# Designing a minibinder against a transporter substrate-binding domain-containing protein

Target, a transporter substrate-binding domain-containing protein: MMTILRWLFVALLMLSSPTFAATDELAPLRLASLEWSPYVGHALPEEGWVAAIVKAAAGAAHWRSEIAYFPWSRTLQEGLNNPEFAGYFPAFYLKEREKSCYFSHSLGNSVVGFASLSDKHFDWQSLSDLKGLTIGTVQDYANGEEFDTLVQQRLLKTDNAPSDLSNLRKLLIGRVDVIVIDQNVLRQLLITEPALSKVRQQIIFHAKALTTFSMHICFQHTPRGLILQKSFDNGLEKLNLKKMENLYFSNLLAAPNTVTLP

Starting minibinder: GWNEDNLSDLLENFKGDPDFTINVLADVILDDYGSGGKESAEEAIEFLRRKAADPSASKSARQQAERVLRRFEAGVEAAQ

Predicted complex (target, then binder):
Amino acid sequence: MMTILRWLFVALLMLSSPTFAATDELAPLRLASLEWSPYVGHALPEEGWVAAIVKAAAGAAHWRSEIAYFPWSRTLQEGLNNPEFAGYFPAFYLKEREKSCYFSHSLGNSVVGFASLSDKHFDWQSLSDLKGLTIGTVQDYANGEEFDTLVQQRLLKTDNAPSDLSNLRKLLIGRVDVIVIDQNVLRQLLITEPALSKVRQQIIFHAKALTTFSMHICFQHTPRGLILQKSFDNGLEKLNLKKMENLYFSNLLAAPNTVTLP
Amino acid sequence: GWNEDNLSDLLENFKGDPDFTINVLADVILDDYGSGGKESAEEAIEFLRRKAADPSASKSARQQAERVLRRFEAGVEAAQ
Repeated sequence: MMTILRWLFVALLMLSSPTFAATDELAPLRLASLEWSPYVGHALPEEGWVAAIVKAAAGAAHWRSEIAYFPWSRTLQEGLNNPEFAGYFPAFYLKEREKSCYFSHSLGNSVVGFASLSDKHFDWQSLSDLKGLTIGTVQDYANGEEFDTLVQQRLLKTDNAPSDLSNLRKLLIGRVDVIVIDQNVLRQLLITEPALSKVRQQIIFHAKALTTFSMHICFQHTPRGLILQKSFDNGLEKLNLKKMENLYFSNLLAAPNTVTLP
Repeated sequence: GWNEDNLSDLLENFKGDPDFTINVLADVILDDYGSGGKESAEEAIEFLRRKAADPSASKSARQQAERVLRRFEAGVEAAQ
């Protein structure tokens, strides 16, 4: 009168089969970002070069990437503080940010330097050569520890702008003498902005860069953020990042520019 | 903020297309107004109002200041 207990033991072992999700059923990895062509942008091919890497690495780690776009200052706030997001990207590595970030491995590099008007005689070899200039910067951008320290100490004079485009406009009207900008961002603005098409030859990127930053995801500094960072990096290690970069920019140069800005 | 001498020179000595200068200047002011630079934008607007009424400024500079002000005001209305 007790043969029923043996059947429940066998039935319990048959209920634990793992189910692999289809791509549409993968758990979301929500990330905050900005419009920052060619690195990331909702209208770019694959949402941009760095976004393509992020999506491929997340997919290799069995996540579905979801990118939300905000102005940069809000991207930082949402990515660091909103539990709906895993983090934000692209983030430049700064040691002090390790208190608020678990950084992914590098996604690639950003060459940050100075742009000036071609009819101005701008040259520099050290940051002290910038004294007496008004330097255009973008609000909440990191420009390197040495540069940022001199600005904080008021040894360099800056004029903040809300975006790279606004910063470049300030250069064009002489409100600033020189701007800090990423080399690829400058190139894309000059190519794609209709208002800049007639002045493109008047703007030069100086050969001596200010700094080269590695770009990362900043995962939130929480136990879950650490798990997500490690999972993402396992996916990232499966990619050939140099090949992806070369292919992205090769295809970008071949495609007609159809983006119309407001 | 703004260097008023540079603004005055821009309005008196614009290069090439005057529509370009007016559009870019208005866009810089609108960008500041809609962001953390509202005080800077208001300084520029006050300067442009004074320039538009300044009998010592050239007629062209007064007219360009007025055009920048109109584009700024239209941009503020469109954002509402």

All structures and effects on binding described here are computed predictions, not measurements.

## 1. Q63→R

Is Q63→R in the binder good or bad for binding?

Prediction: Good. Position 63 lies in the binder's fourth helix, where neither glutamine nor arginine keeps steady contact with the target. The replacement adds a positive charge, but the contacts do not explain the result. This mutant becomes the running best.

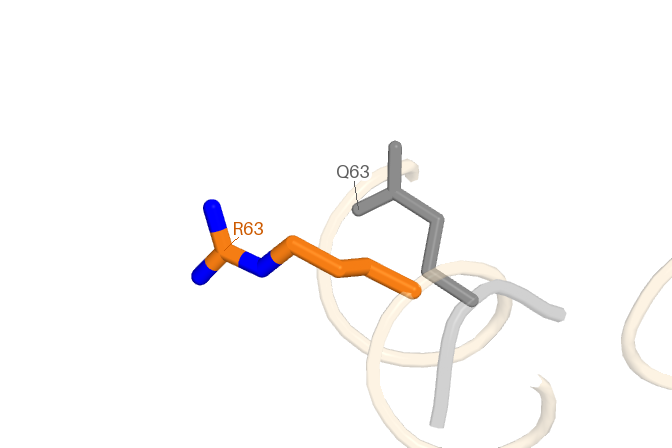
Close-up of Q63→R with the old side chain gray and the new one orange; target residues, blue in these close-ups, are too distant to be drawn here. In every panel, a dashed line is a polar contact in that particular model; the description keeps to bonds found in a majority of the models.

## 2. D17→V

Is the D17→V mutant likely to gain or lose affinity for the target?

Prediction: Likely to lose affinity. From a binder loop, D17 forms a salt bridge with the target's K198. Valine is uncharged and makes no lasting contact, so the missing charge pair probably accounts for the loss. D17 stays.

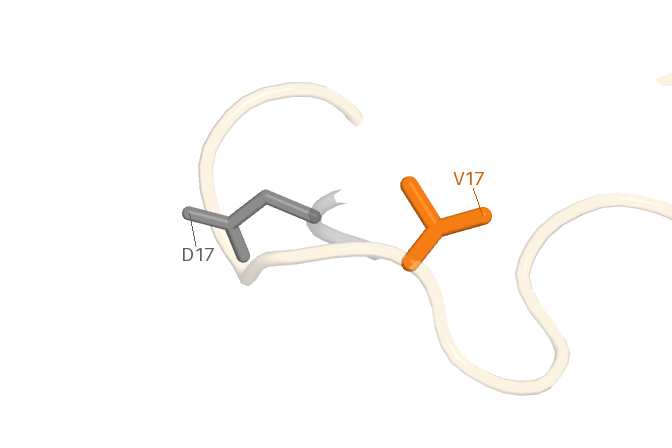
D17→V, with the old binder laid onto the new pose and no target residue near enough to draw.

## 3. L10→V

What is the binding outcome of L10→V?

Prediction: A reduction. L10, in the binder's first helix, rests against the target's I173. Valine is also hydrophobic but is a carbon shorter and only grazes that residue, which suggests that this position needs reach as well as nonpolar character. L10 is kept.

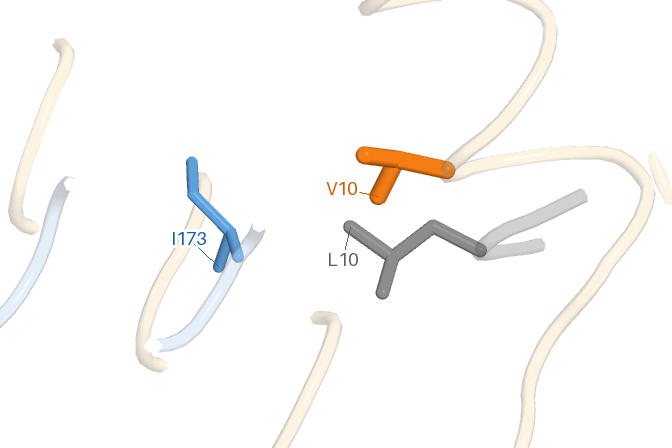
L10→V beside the target's I173.

## 4. V28→W

Is the V28→W mutant a stronger binder than the running best?

Prediction: No, much weaker. V28, in the binder's second helix, nestles against the target's R169, K170 and I173. With tryptophan, the binder has no reliably predicted placement on the target, so new contacts cannot be read. The large indole ring probably does not fit the space that valine fills. V28 remains.

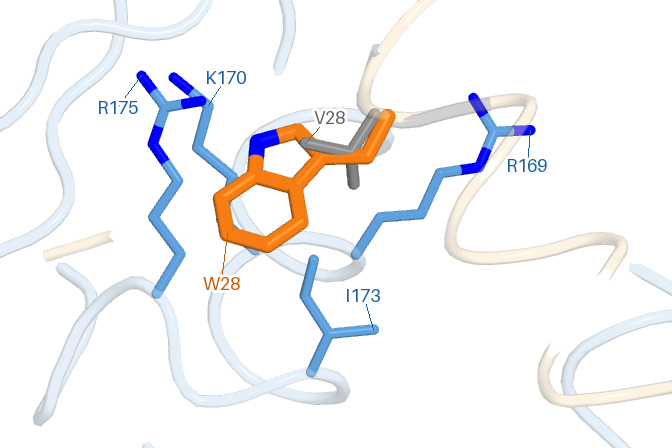
V28→W laid onto the earlier design's pose, with the target's R169, K170, I173 and R175.

## 5. V24→D

Gain, loss or no change from V24→D?

Prediction: A large loss. V24 sits one helical turn before V28 and lies against the target's R169 and I173. Aspartate might seem a natural partner for the arginine, yet the mutant yields no trustworthy model of the complex. A likely reason is that it removes nonpolar packing and forces a charge against I173, away from water. The replacement is dropped.

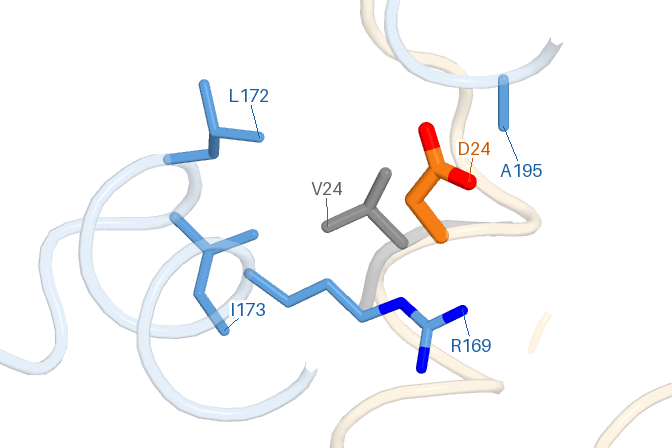
V24→D laid onto the earlier design's pose, with the target's R169, L172, I173 and A195.

## 6. V28→E

Should the V28→E mutant be labelled a gain, a loss or neutral for binding?

Prediction: A large loss. The binder's V28 touches the positively charged R169 and K170 of the target, but it also covers I173, and with glutamate the binding arrangement becomes uncertain. As tryptophan fares similarly, the site appears to need a side chain that is both compact and nonpolar. The running best keeps valine.

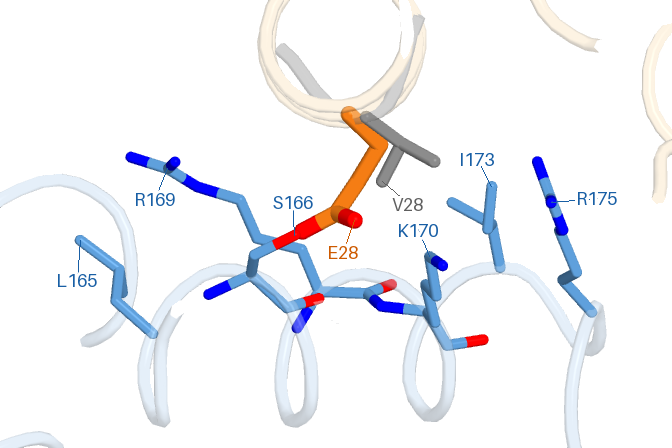
V28→E laid onto the earlier design's pose, with target residues including R169, K170 and I173.

## 7. S35→K

Is S35→K good or bad for binding?

Prediction: Very bad. S35, in the loop after the binder's second helix, lies against the target's P162. The lysine mutant cannot be placed on the target with confidence. Its long, positive side chain may crowd the proline or be repelled by this lysine- and arginine-rich face. Serine is retained.

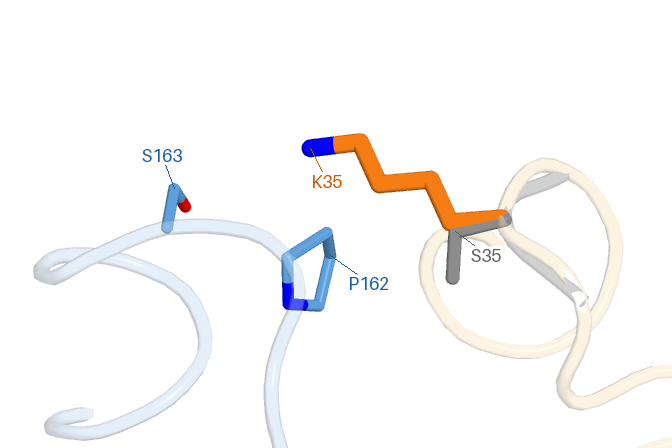
S35→K laid onto the earlier design's pose, with the target's P162 and S163.

## 8. F20→D

Is the F20→D mutant likely to gain or lose affinity?

Prediction: Likely to gain affinity. F20, in the binder's second helix, leans on the target's A195 and V199. Aspartate gives up V199, still touches A195 and forms a salt bridge with the target's K198. Elsewhere, the binder's V24 gains contact with the target's L172, while the binder's D31 loses its salt bridge to the target's R169.

The new charge pair and the added packing seem to outweigh what is lost. D20 joins R63 in the running best.

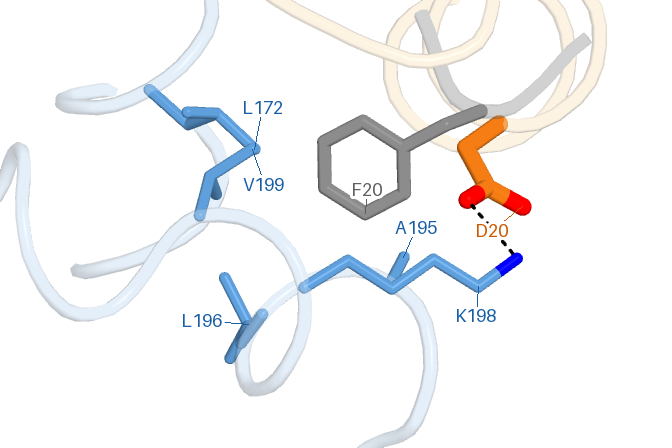
F20→D among the target's L172, A195, L196, K198 and V199.

## 9. G37→Q

What is the binding outcome of G37→Q?

Prediction: An improvement. G37, in the loop between the binder's second and third helices, has no persistent contact with the target. Glutamine, with its long side chain and amide tip, makes a hydrogen bond to the backbone of N160 in a target strand. That added anchor plausibly explains the gain, and Q37 is carried forward with D20 and R63.

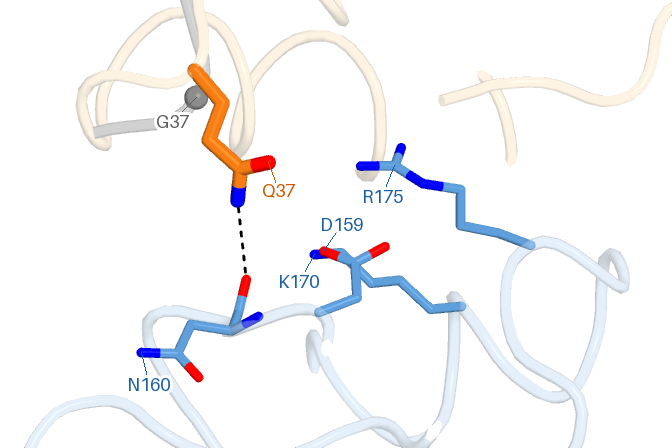
G37→Q near the target's D159, N160, K170 and R175.

## 10. W2→F

Is the W2→F mutant a stronger binder than the running best?

Prediction: No, about equivalent. W2, in the binder's opening loop, lies across the target's I173 and R175. The smaller phenylalanine ring keeps only R175, and the binder's S40 also loses its hydrogen bond to that arginine. These contacts appear to be dispensable, at least while an aromatic ring remains here. With no gain predicted, W2 stays.

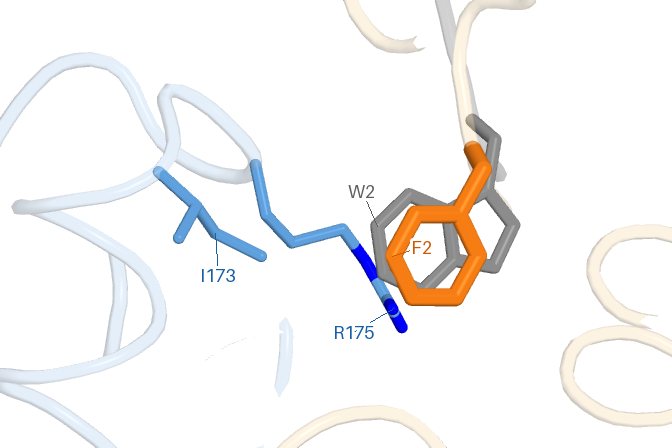
W2→F beside the target's I173 and R175.

## 11. D31→Y

Gain, loss or no change from D31→Y?

Prediction: A large loss. D31, in the binder's second helix, touches the target's P162 and forms a hydrogen bond with its S166. Tyrosine leaves the binder without a dependable predicted position. Although it can form hydrogen bonds too, its hydroxyl sits beyond a bulky ring, probably a poor fit for a spot suited to a short, acidic side chain. D31 is kept.

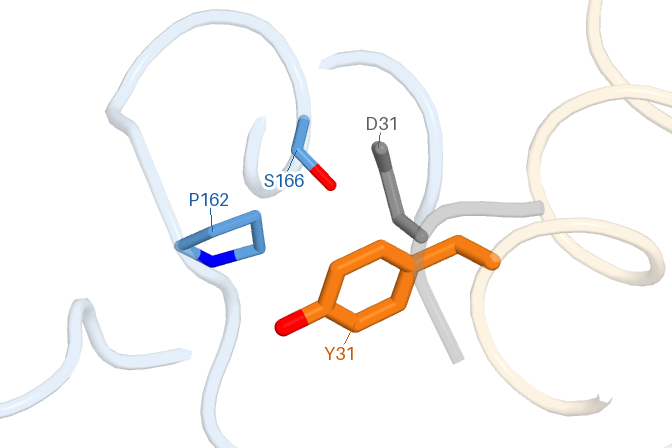
D31→Y next to the target's P162 and S166.

## 12. D20→Y

Does D20→Y count as a gain, a loss or neutral for binding?

Prediction: A large loss. The binder's D20 touches the target's A195 and pairs with its K198, whereas tyrosine rests on the target's V199 instead. The binder's V24 loses the target's L172, and the binder's D31 regains its salt bridge to R169.

This resembles the earlier arrangement with phenylalanine, suggesting that an aromatic ring on V199 is a poor trade for the charge pair. D20 remains.

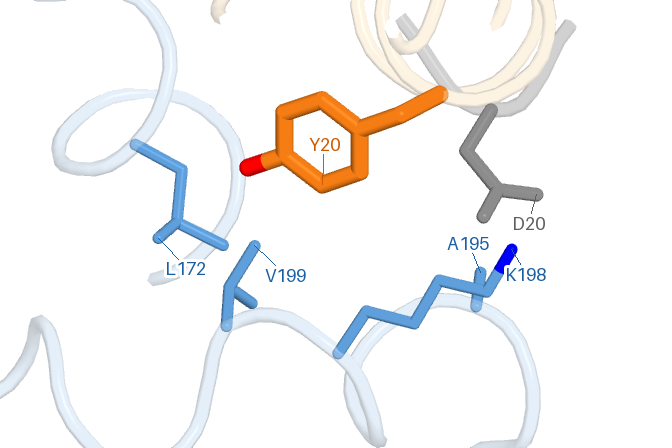
D20→Y among the target's L172, A195, K198 and V199.

## 13. D20→A

Is D20→A good or bad for binding?

Prediction: Bad, though less so than tyrosine. Alanine cannot pair with the target's K198 and only brushes its A195. Again the binder's V24 loses L172 and its D31 recovers the bridge to R169. Because alanine is small and still falls short, aspartate's advantage probably comes from its charge and not simply from removing a bulky ring. The running best is unchanged.

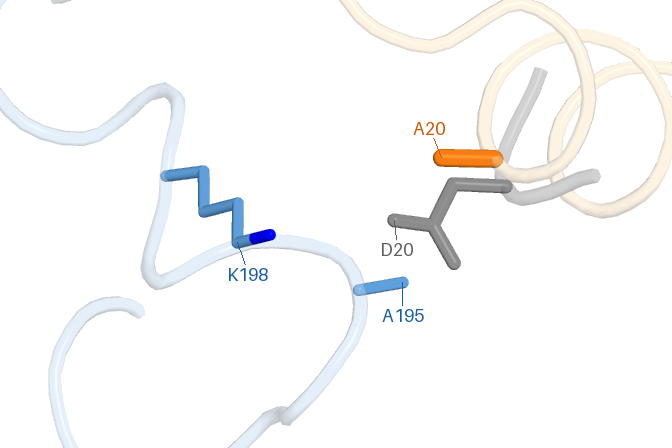
D20→A beside the target's A195 and K198.

## 14. D27→W

Is the D27→W mutant likely to gain or lose affinity?

Prediction: Likely to lose affinity. D27, in the binder's second helix, lies against the target's R169 and forms a salt bridge with it. Tryptophan keeps the contact but not the charge pair. The binder's N6 also loses a hydrogen bond to the backbone of the target's I173, and the binder's D32 loses a salt bridge to the target's K170. Packing alone seems unable to make up for these polar links, and D27 stays.

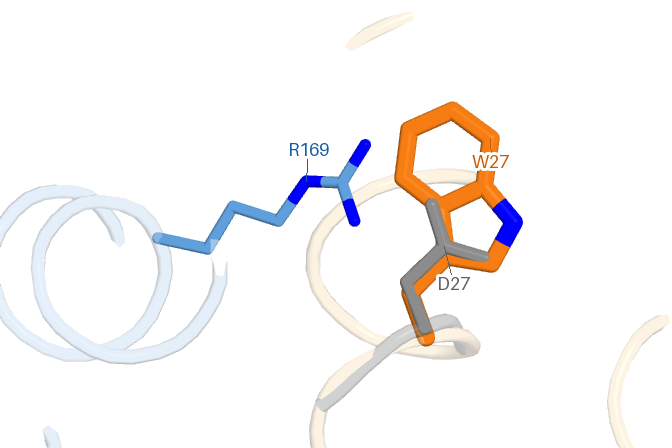
D27→W against the target's R169.

## 15. Q37→V

What is the binding outcome of Q37→V?

Prediction: A large reduction. The binder's Q37 makes a hydrogen bond to the backbone of the target's N160, while valine has no polar group to offer and holds no steady contact. Glycine lacks that bond too, consistent with glutamine being favored over both. Valine's branched shape may also strain the loop. Q37 is retained.

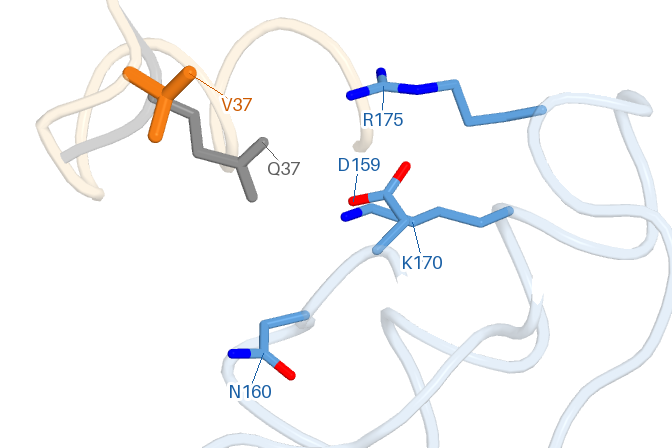
Q37→V near the target's D159, N160, K170 and R175.

## 16. R63→Q

Is the R63→Q mutant a stronger binder than the running best?

Prediction: No, about equivalent. This restores the original glutamine in the binder's fourth helix, and neither residue engages the target steadily. The result casts doubt on the gain in the first mutant, which may depend on the rest of the sequence or reflect variation between predictions. R63 stays, with little evidence that it matters.

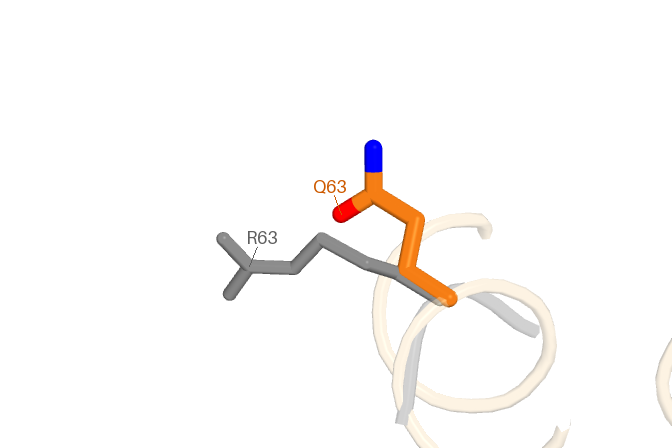
R63→Q, with no target residue close enough to be drawn.

## The overall best

The best design carries F20→D + G37→Q + Q63→R. It is predicted to bind far better than the starting design, and its interface is modelled with confidence.

Final minibinder: GWNEDNLSDLLENFKGDPDDTINVLADVILDDYGSGQKESAEEAIEFLRRKAADPSASKSARRQAERVLRRFEAGVEAAQ

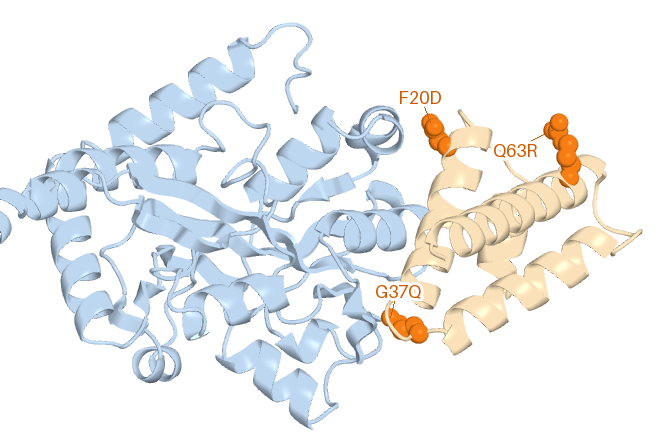
The whole final complex, with the target pale blue, the binder pale orange and the side chains that differ from the start as orange spheres.

## What does this target want from a binder?

The predictions favor a nonpolar core around the target's I173. The binder's V24 and V28 supply compact hydrophobic side chains, and L10 supplies a longer one that reaches in from the first helix. Acids at 24 or 28, a large ring at 28 and a shorter side chain at 10 are all disfavored.

Around that core, the predictions favor acidic residues facing the target's positive charges: the binder's D17 and D20 for K198, and D27 for R169. The binder's D32 pairs with K170 and R175, though no mutant tests it directly. Polar contacts extend the interface, with the binder's D31 bonding to the target's S166 and Q37 reaching the backbone of N160. Positions 2 and 63 look more tolerant.

The changes to avoid, by these predictions, are aromatic or small nonpolar residues in place of the tested aspartates, lysine at 35 and valine at 37. Negative charge is favored where it can pair with a target lysine or arginine without displacing the nonpolar cover on I173.